The target is a nuclear transport factor 2 family protein from Chitinophagaceae.

Target sequence: MNKRNAELQSIKNTITLYIGGIYTGDIEMLRKAFHPKAMMYGTSPDNVTIVEIEGLYNFVASHKPLSETGEPHYCFISSIQYAGNAASVEMIGESAYGNDYTNYFQLLKIDGKWVIASKSYNATASKP

Starting nanobody (VHH) binder, numbered sequentially: EVQLVESGGGLVQAGGSLRLSCVASGIPVRKSVIAWYRQPPGNERDWVATIVGSLTDEADSVKGRFTVSRDNAKNTLYLQMNSLEPEDTATYYCWDIHNNIWGQGTLVTVSS

All structures and binding outcomes here were predicted from models of the complex, and none was measured.

## Step 1: V33I

Given V33I in CDR1, the binder was predicted to bind worse than the template (the best design so far, here the starting one). Valine lay against the target's helical T16 and M29, and isoleucine's extra carbon also reached L17 and G20. The added contact did not explain the setback.

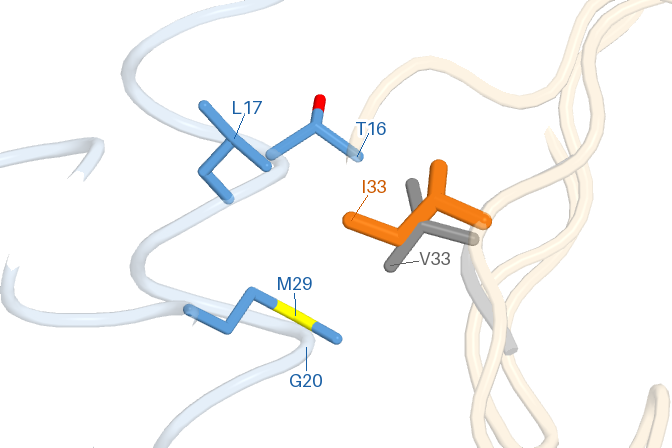
V33I beside the target's T16, L17, G20 and M29, with the old side chain gray, the new one orange and target residues blue. These views use one predicted model apiece and draw its polar contacts as dashes; the text goes by what most predictions agree on, which may be fewer bonds.

## Step 2: T50I

T50I in CDR2 amounted to a large downgrade in predicted binding. Threonine had only grazed the target's T16, yet with isoleucine the binder had no reliable pose. The extra bulk or the missing hydroxyl may have disturbed the binder itself.

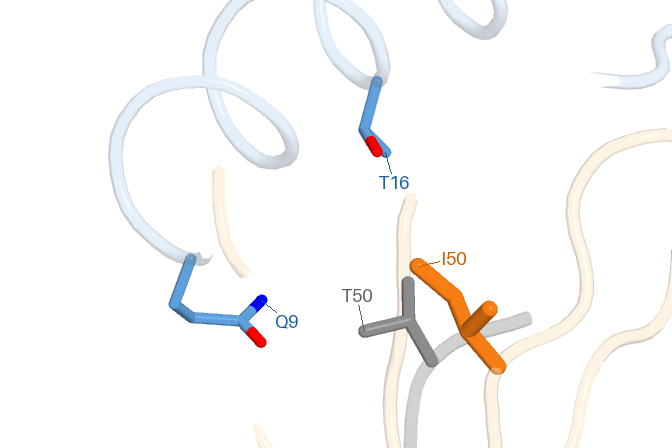
T50I near the target's Q9 and T16.

## Step 3: V33I, I97E, H98I

With V33I and the CDR3 swaps I97E and H98I, the modeled interface was worse than the template's. I33 added the target's L17. E97 kept L17, met N13 and hydrogen-bonded to T16. I98 retained histidine's contact with M29 and backbone hydrogen bond to K32, but stopped packing against K32. The binder's K31 also left the target's T24. No single swap could be blamed.

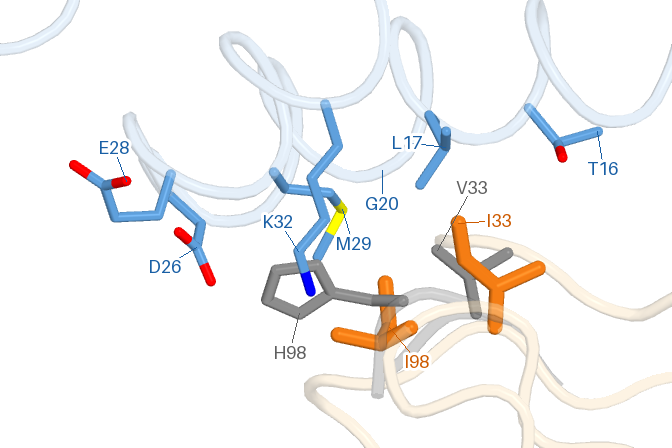
H98I and V33I with the target's T16, L17, M29 and K32.

## Step 4: W95R

Carrying W95R in CDR3, the binder was expected to bind far worse, and no dependable complex emerged. Tryptophan had scarcely reached the target's N13, so its ring may have supported the binder's loops in a way that flexible, charged arginine could not.

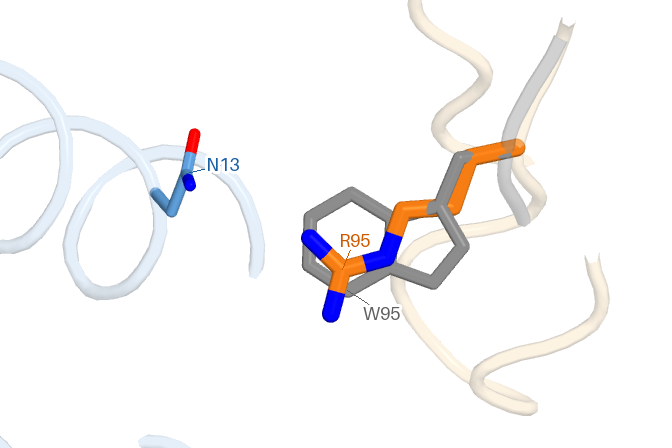
W95R laid onto the template's pose, near the target's N13.

## Step 5: D57A

D57A in CDR2 counted as a severe loss for computed binding. Aspartate had formed a salt bridge with K12 on a target helix. Alanine had no charge to offer, and the pose became uncertain, suggesting that this pair helped anchor the binder.

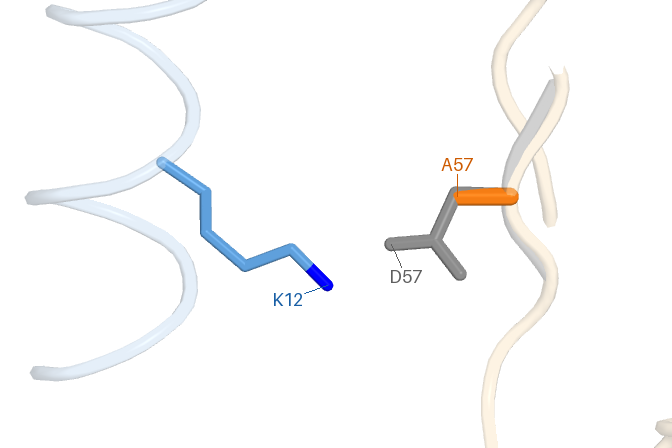
D57A laid onto the template's pose, beside the target's K12.

## Step 6: V52F, S54I, W95L

For V52F and S54I in CDR2, together with W95L, the predicted interface fell far below the template's, with no trustworthy pose. Valine had nestled against the target's T16 and I19, where phenylalanine may have been too large. Isoleucine lacked the hydroxyl of S54, a residue that had hydrogen-bonded to the target backbone at H73 and Y74. W95 also lost its ring, leaving several possible causes.

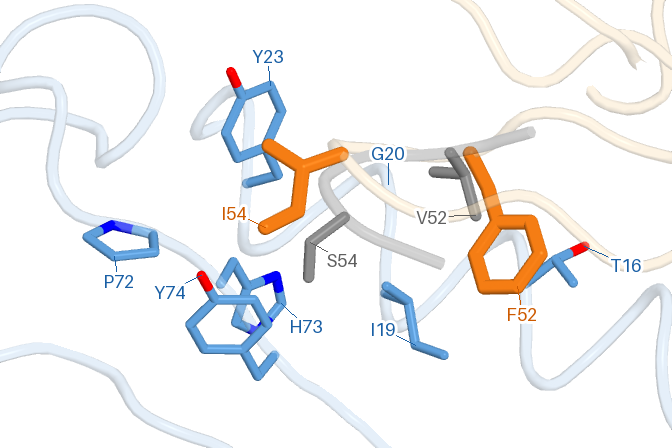
S54I and V52F with the target's T16, I19, H73 and Y74.

## Step 7: I97V

With I97V, the binder was predicted to bind much worse and could not be placed confidently. Isoleucine had rested on the target's L17. Valine was just one carbon smaller, but perhaps too short to reach that helix.

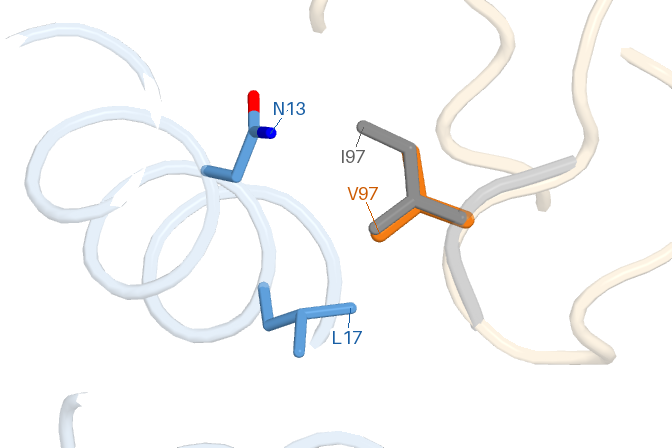
I97V laid onto the template's pose, near the target's N13 and L17.

## Step 8: V33I, G53A, H98V

V33I, G53A in CDR2 and H98V together made a downgrade in modeled binding. I33 again reached the target's L17, and alanine's methyl pressed on Y23, which glycine had only brushed. V98 kept M29 and the backbone bond to K32 but lost its packing there, and the binder's K31 left T24. These losses echoed step 3, although both designs also carried V33I, itself unfavorable on this template.

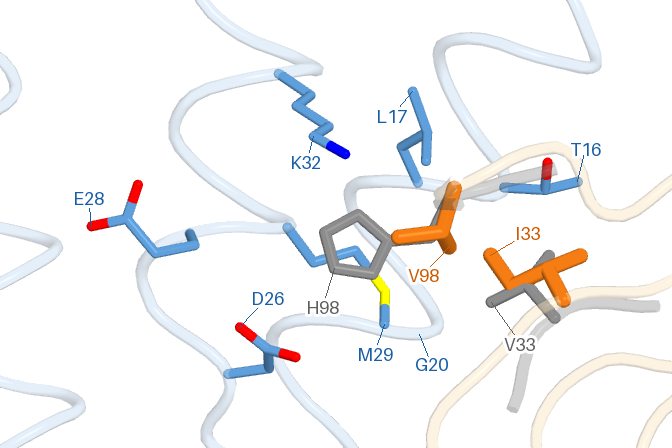
H98V and V33I with the target's T16, L17, M29 and K32.

## Step 9: R30L

With R30L in CDR1, the computed interface was better than the template's. Arginine had hovered at the edge of the target's Y23 and T24, whereas leucine settled against Y23. A compact hydrophobic side chain probably suited that aromatic residue better than a long, charged one. This design became the template.

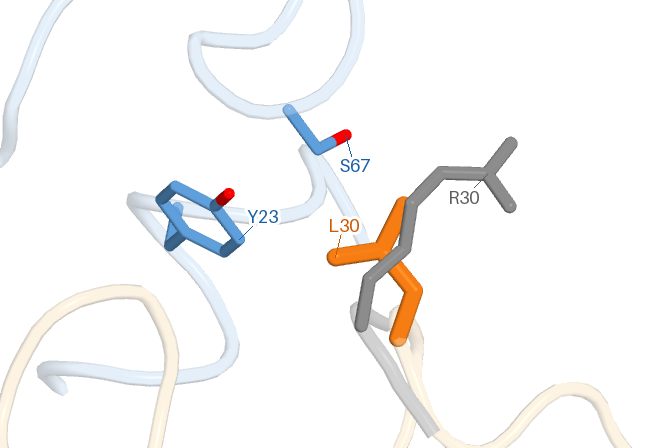
R30L with the target's Y23 and S67.

## Step 10: H98I

Given H98I alone, the binder was expected to bind far worse, and its pose was unresolved. Histidine had lain against the target's M29 and K32, with a backbone hydrogen bond to K32. Its flat, polar ring may have fitted there better than a branched hydrocarbon, although I98 had still allowed a pose in step 3.

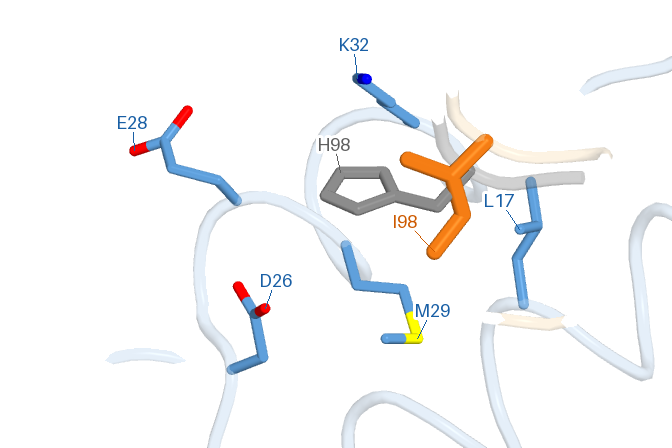
H98I with the target's E28, M29 and K32.

## Step 11: L55Y

L55Y in CDR2 was an upgrade to predicted binding. Leucine had rested only on C75, in a target strand, while tyrosine also reached the helical T16 and I19. The larger ring apparently filled the space between strand and helix. The binder's S54 also gained packing and a hydrogen bond to the backbone at the target's loop residue P72. Y55 joined L30 in the template.

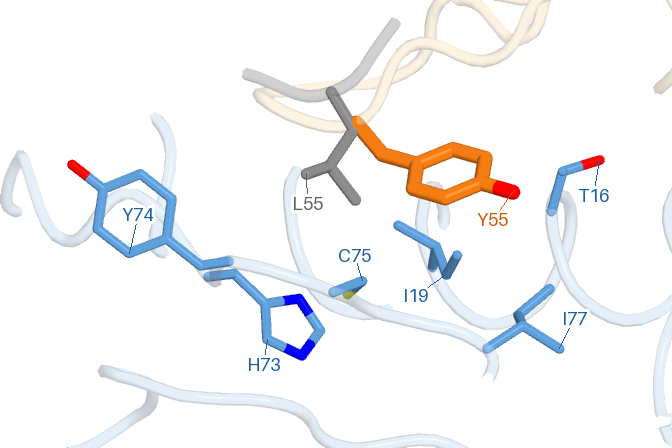
L55Y with the target's T16, I19 and C75.

## Step 12: I97Q

For I97Q, the modeled interface was about equal to the template's. Isoleucine had been touching the target's N13 and L17. Glutamine gave up L17, stayed against N13 and hydrogen-bonded to both T16 and the N13 backbone. Polar bonds seemed to offset the lost hydrophobic contact, and the template kept I97.

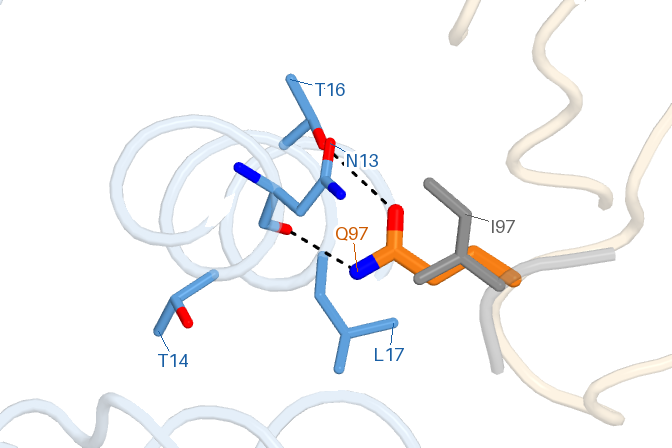
I97Q with the target's N13, T16 and L17.

## Step 13: K31G

With K31G in CDR1, the binder was predicted to bind much as before. Lysine had leaned on the target's T24, while glycine merely skimmed G20, Y23, T24 and M29. The binder's S54 also lost its bond to P72. Neither contact appeared essential, but the swap was not kept.

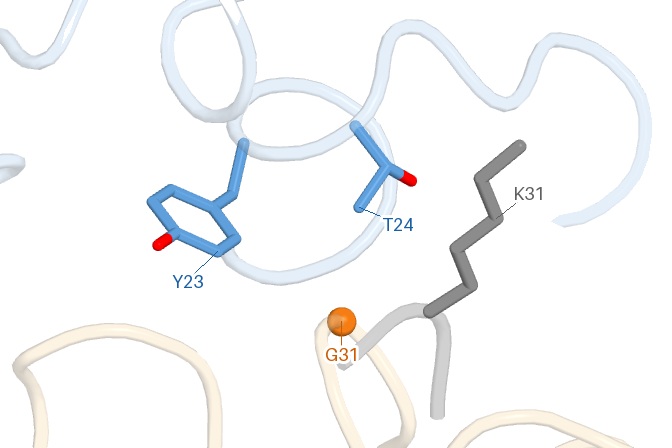
K31G near the target's Y23 and T24.

## Step 14: V52L

V52L amounted to a steep drop in computed binding. Leucine kept valine's contact with the target's I19 and added G20. Elsewhere, the binder's K31 traded T24 for a salt bridge with E68, and I97 lost N13. The longer side chain may have nudged the binder out of position.

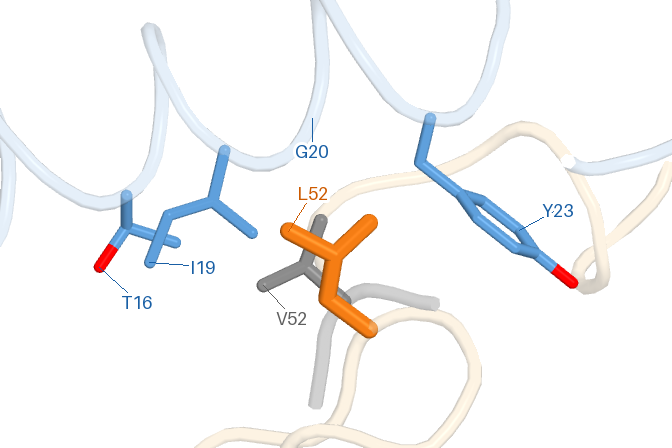
V52L with the target's T16, I19 and G20.

## Step 15: L30D, G53N, I97F

With L30D, G53N and I97F, the predicted interface was far poorer than the template's, and no convincing pose remained. Aspartate replaced the leucine that had covered the target's Y23, asparagine added bulk nearby, and phenylalanine may have crowded N13 and L17. Their effects could not be separated.

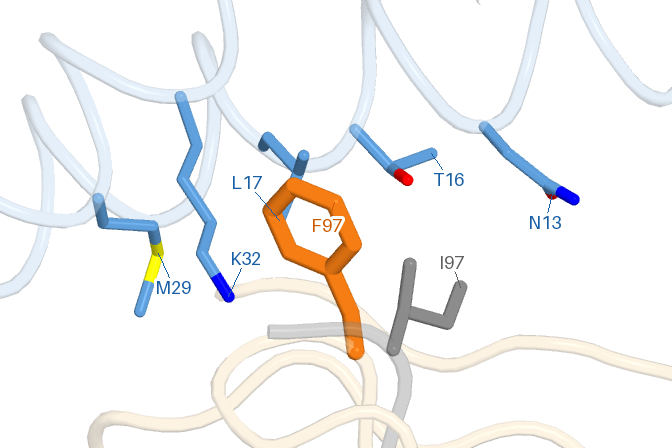
I97F laid onto the template's pose, near the target's N13, T16 and L17.

## Step 16: K31R, T50V, V52P

Given K31R, T50V and V52P, the binder was expected to bind far worse. R31 no longer sat firmly on the target's T24, V50 remained peripheral, and P52 kept I19. The binder's L30 lost Y23 and V33 lost T16, while S54 met Y23 and shifted its hydrogen bond from P72 to H73. Proline's rigid backbone could have reshaped CDR2, but that swap was not tested alone.

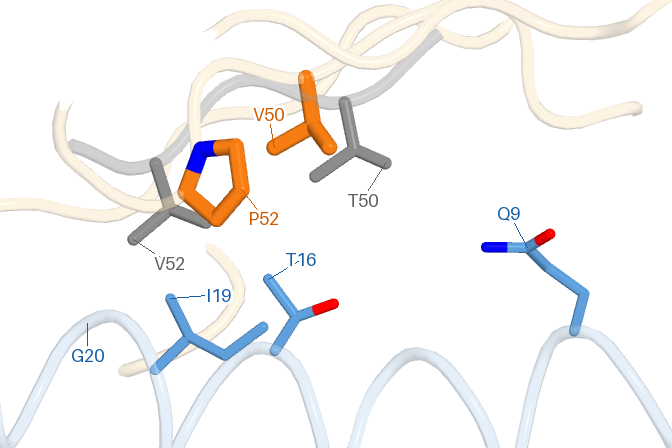
V52P and T50V with the target's Q9, T16 and I19.

## Step 17: S54E

S54E was roughly neutral for modeled binding. Serine had touched the target's P72 and hydrogen-bonded to its backbone, whereas glutamate only brushed Y23 and H73. As in step 13, that bond seemed dispensable. The template kept serine.

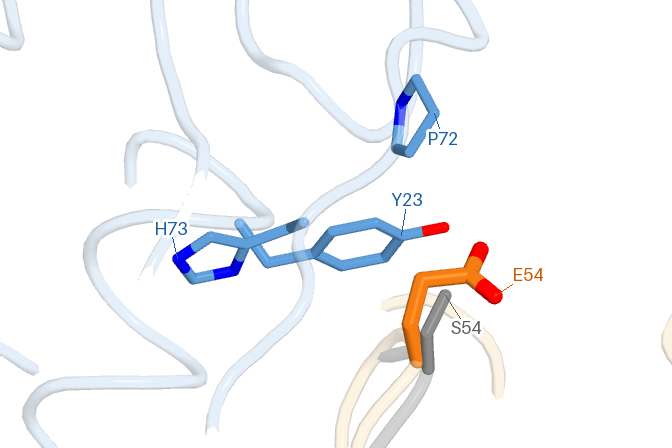
S54E with the target's Y23, P72 and H73.

## Step 18: V33I, I34L, I97Q

With V33I, I34L in CDR1 and I97Q, the computed interface surpassed the template's. I33 added the target's L17 and G20, while Q97 exchanged L17 for hydrogen bonds to T16 and the N13 backbone. Position 34 made no lasting target contact before or after. The binder's S54 gained Y74 and H98 gained another hydrogen bond to K32, though framework Y37 lost its bond to N13.

Alone, V33I had been unfavorable on an earlier template and I97Q neutral. Perhaps I33 covered the L17 surface that Q97 vacated, or L34 adjusted the loop. All three swaps entered the template.

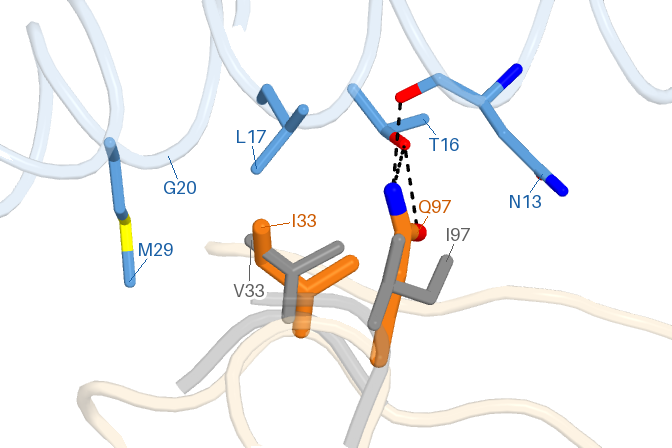
V33I and I97Q with the target's N13, T16, L17, G20 and M29.

## Step 19: T50L, G53P, S54T

Carrying T50L, G53P and S54T, the binder was predicted to bind much worse and had no credible pose. T50 and G53 had made only glancing target contacts, while S54 had engaged the target's P72 and Y74. Proline in place of flexible glycine may have distorted CDR2, but the other swaps could also have contributed.

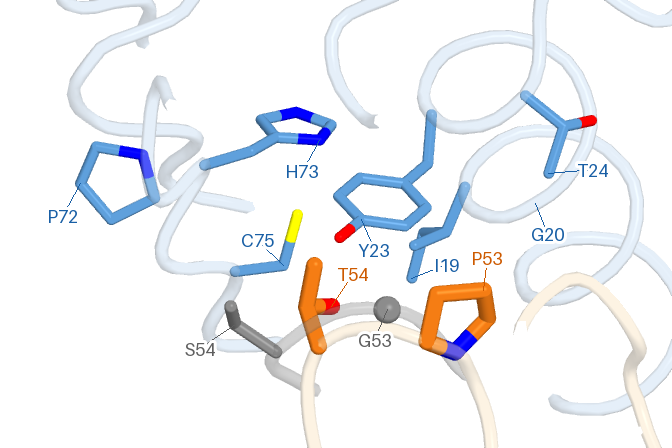
S54T and G53P with the target's Y23, P72 and H73.

## What the predictions favor

The best design came from step 18 and carried R30L, V33I, I34L, L55Y and I97Q. Its modeled interface was confident, and its predicted binding far better than the starting design's.

Final sequence: EVQLVESGGGLVQAGGSLRLSCVASGIPVLKSILAWYRQPPGNERDWVATIVGSYTDEADSVKGRFTVSRDNAKNTLYLQMNSLEPEDTATYYCWDQHNNIWGQGTLVTVSS

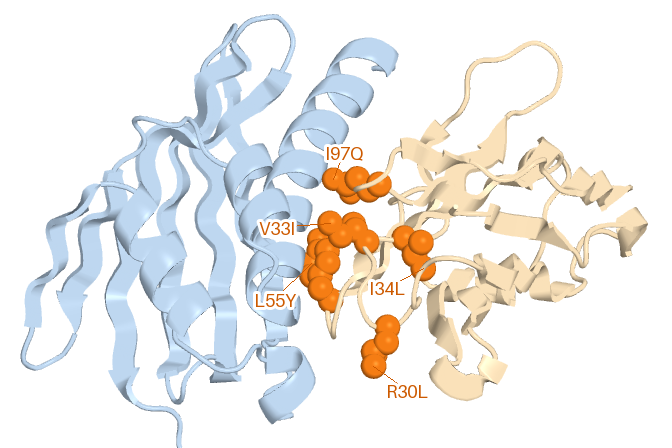
The final complex, with the target pale blue, the binder pale orange and side chains differing from the start as orange spheres.

The predictions favored well-fitted hydrophobic cover over the target's T16, L17, I19 and M29. That meant valine at binder position 52, tyrosine at 55 reaching across to C75, and isoleucine at 33 when accompanied by L34 and Q97. Leucine at 30 was preferred to arginine, although its Y23 contact was not among those holding the final interface.

Around this patch, the models favored aspartate at binder position 57 for the target's K12, histidine at 98 for M29 and K32, and a side chain at 97 long enough to reach the helix, either isoleucine for packing or glutamine for hydrogen bonds. Framework W47 rested on the target's Q9. Binder positions 31 and 54 each tolerated a very different residue.

The predictions argued against removing the charge at 57, enlarging 52, shortening 97 or making 98 aliphatic. Replacing the binder's T50 or W95 also fared badly, even though both scarcely touched the target.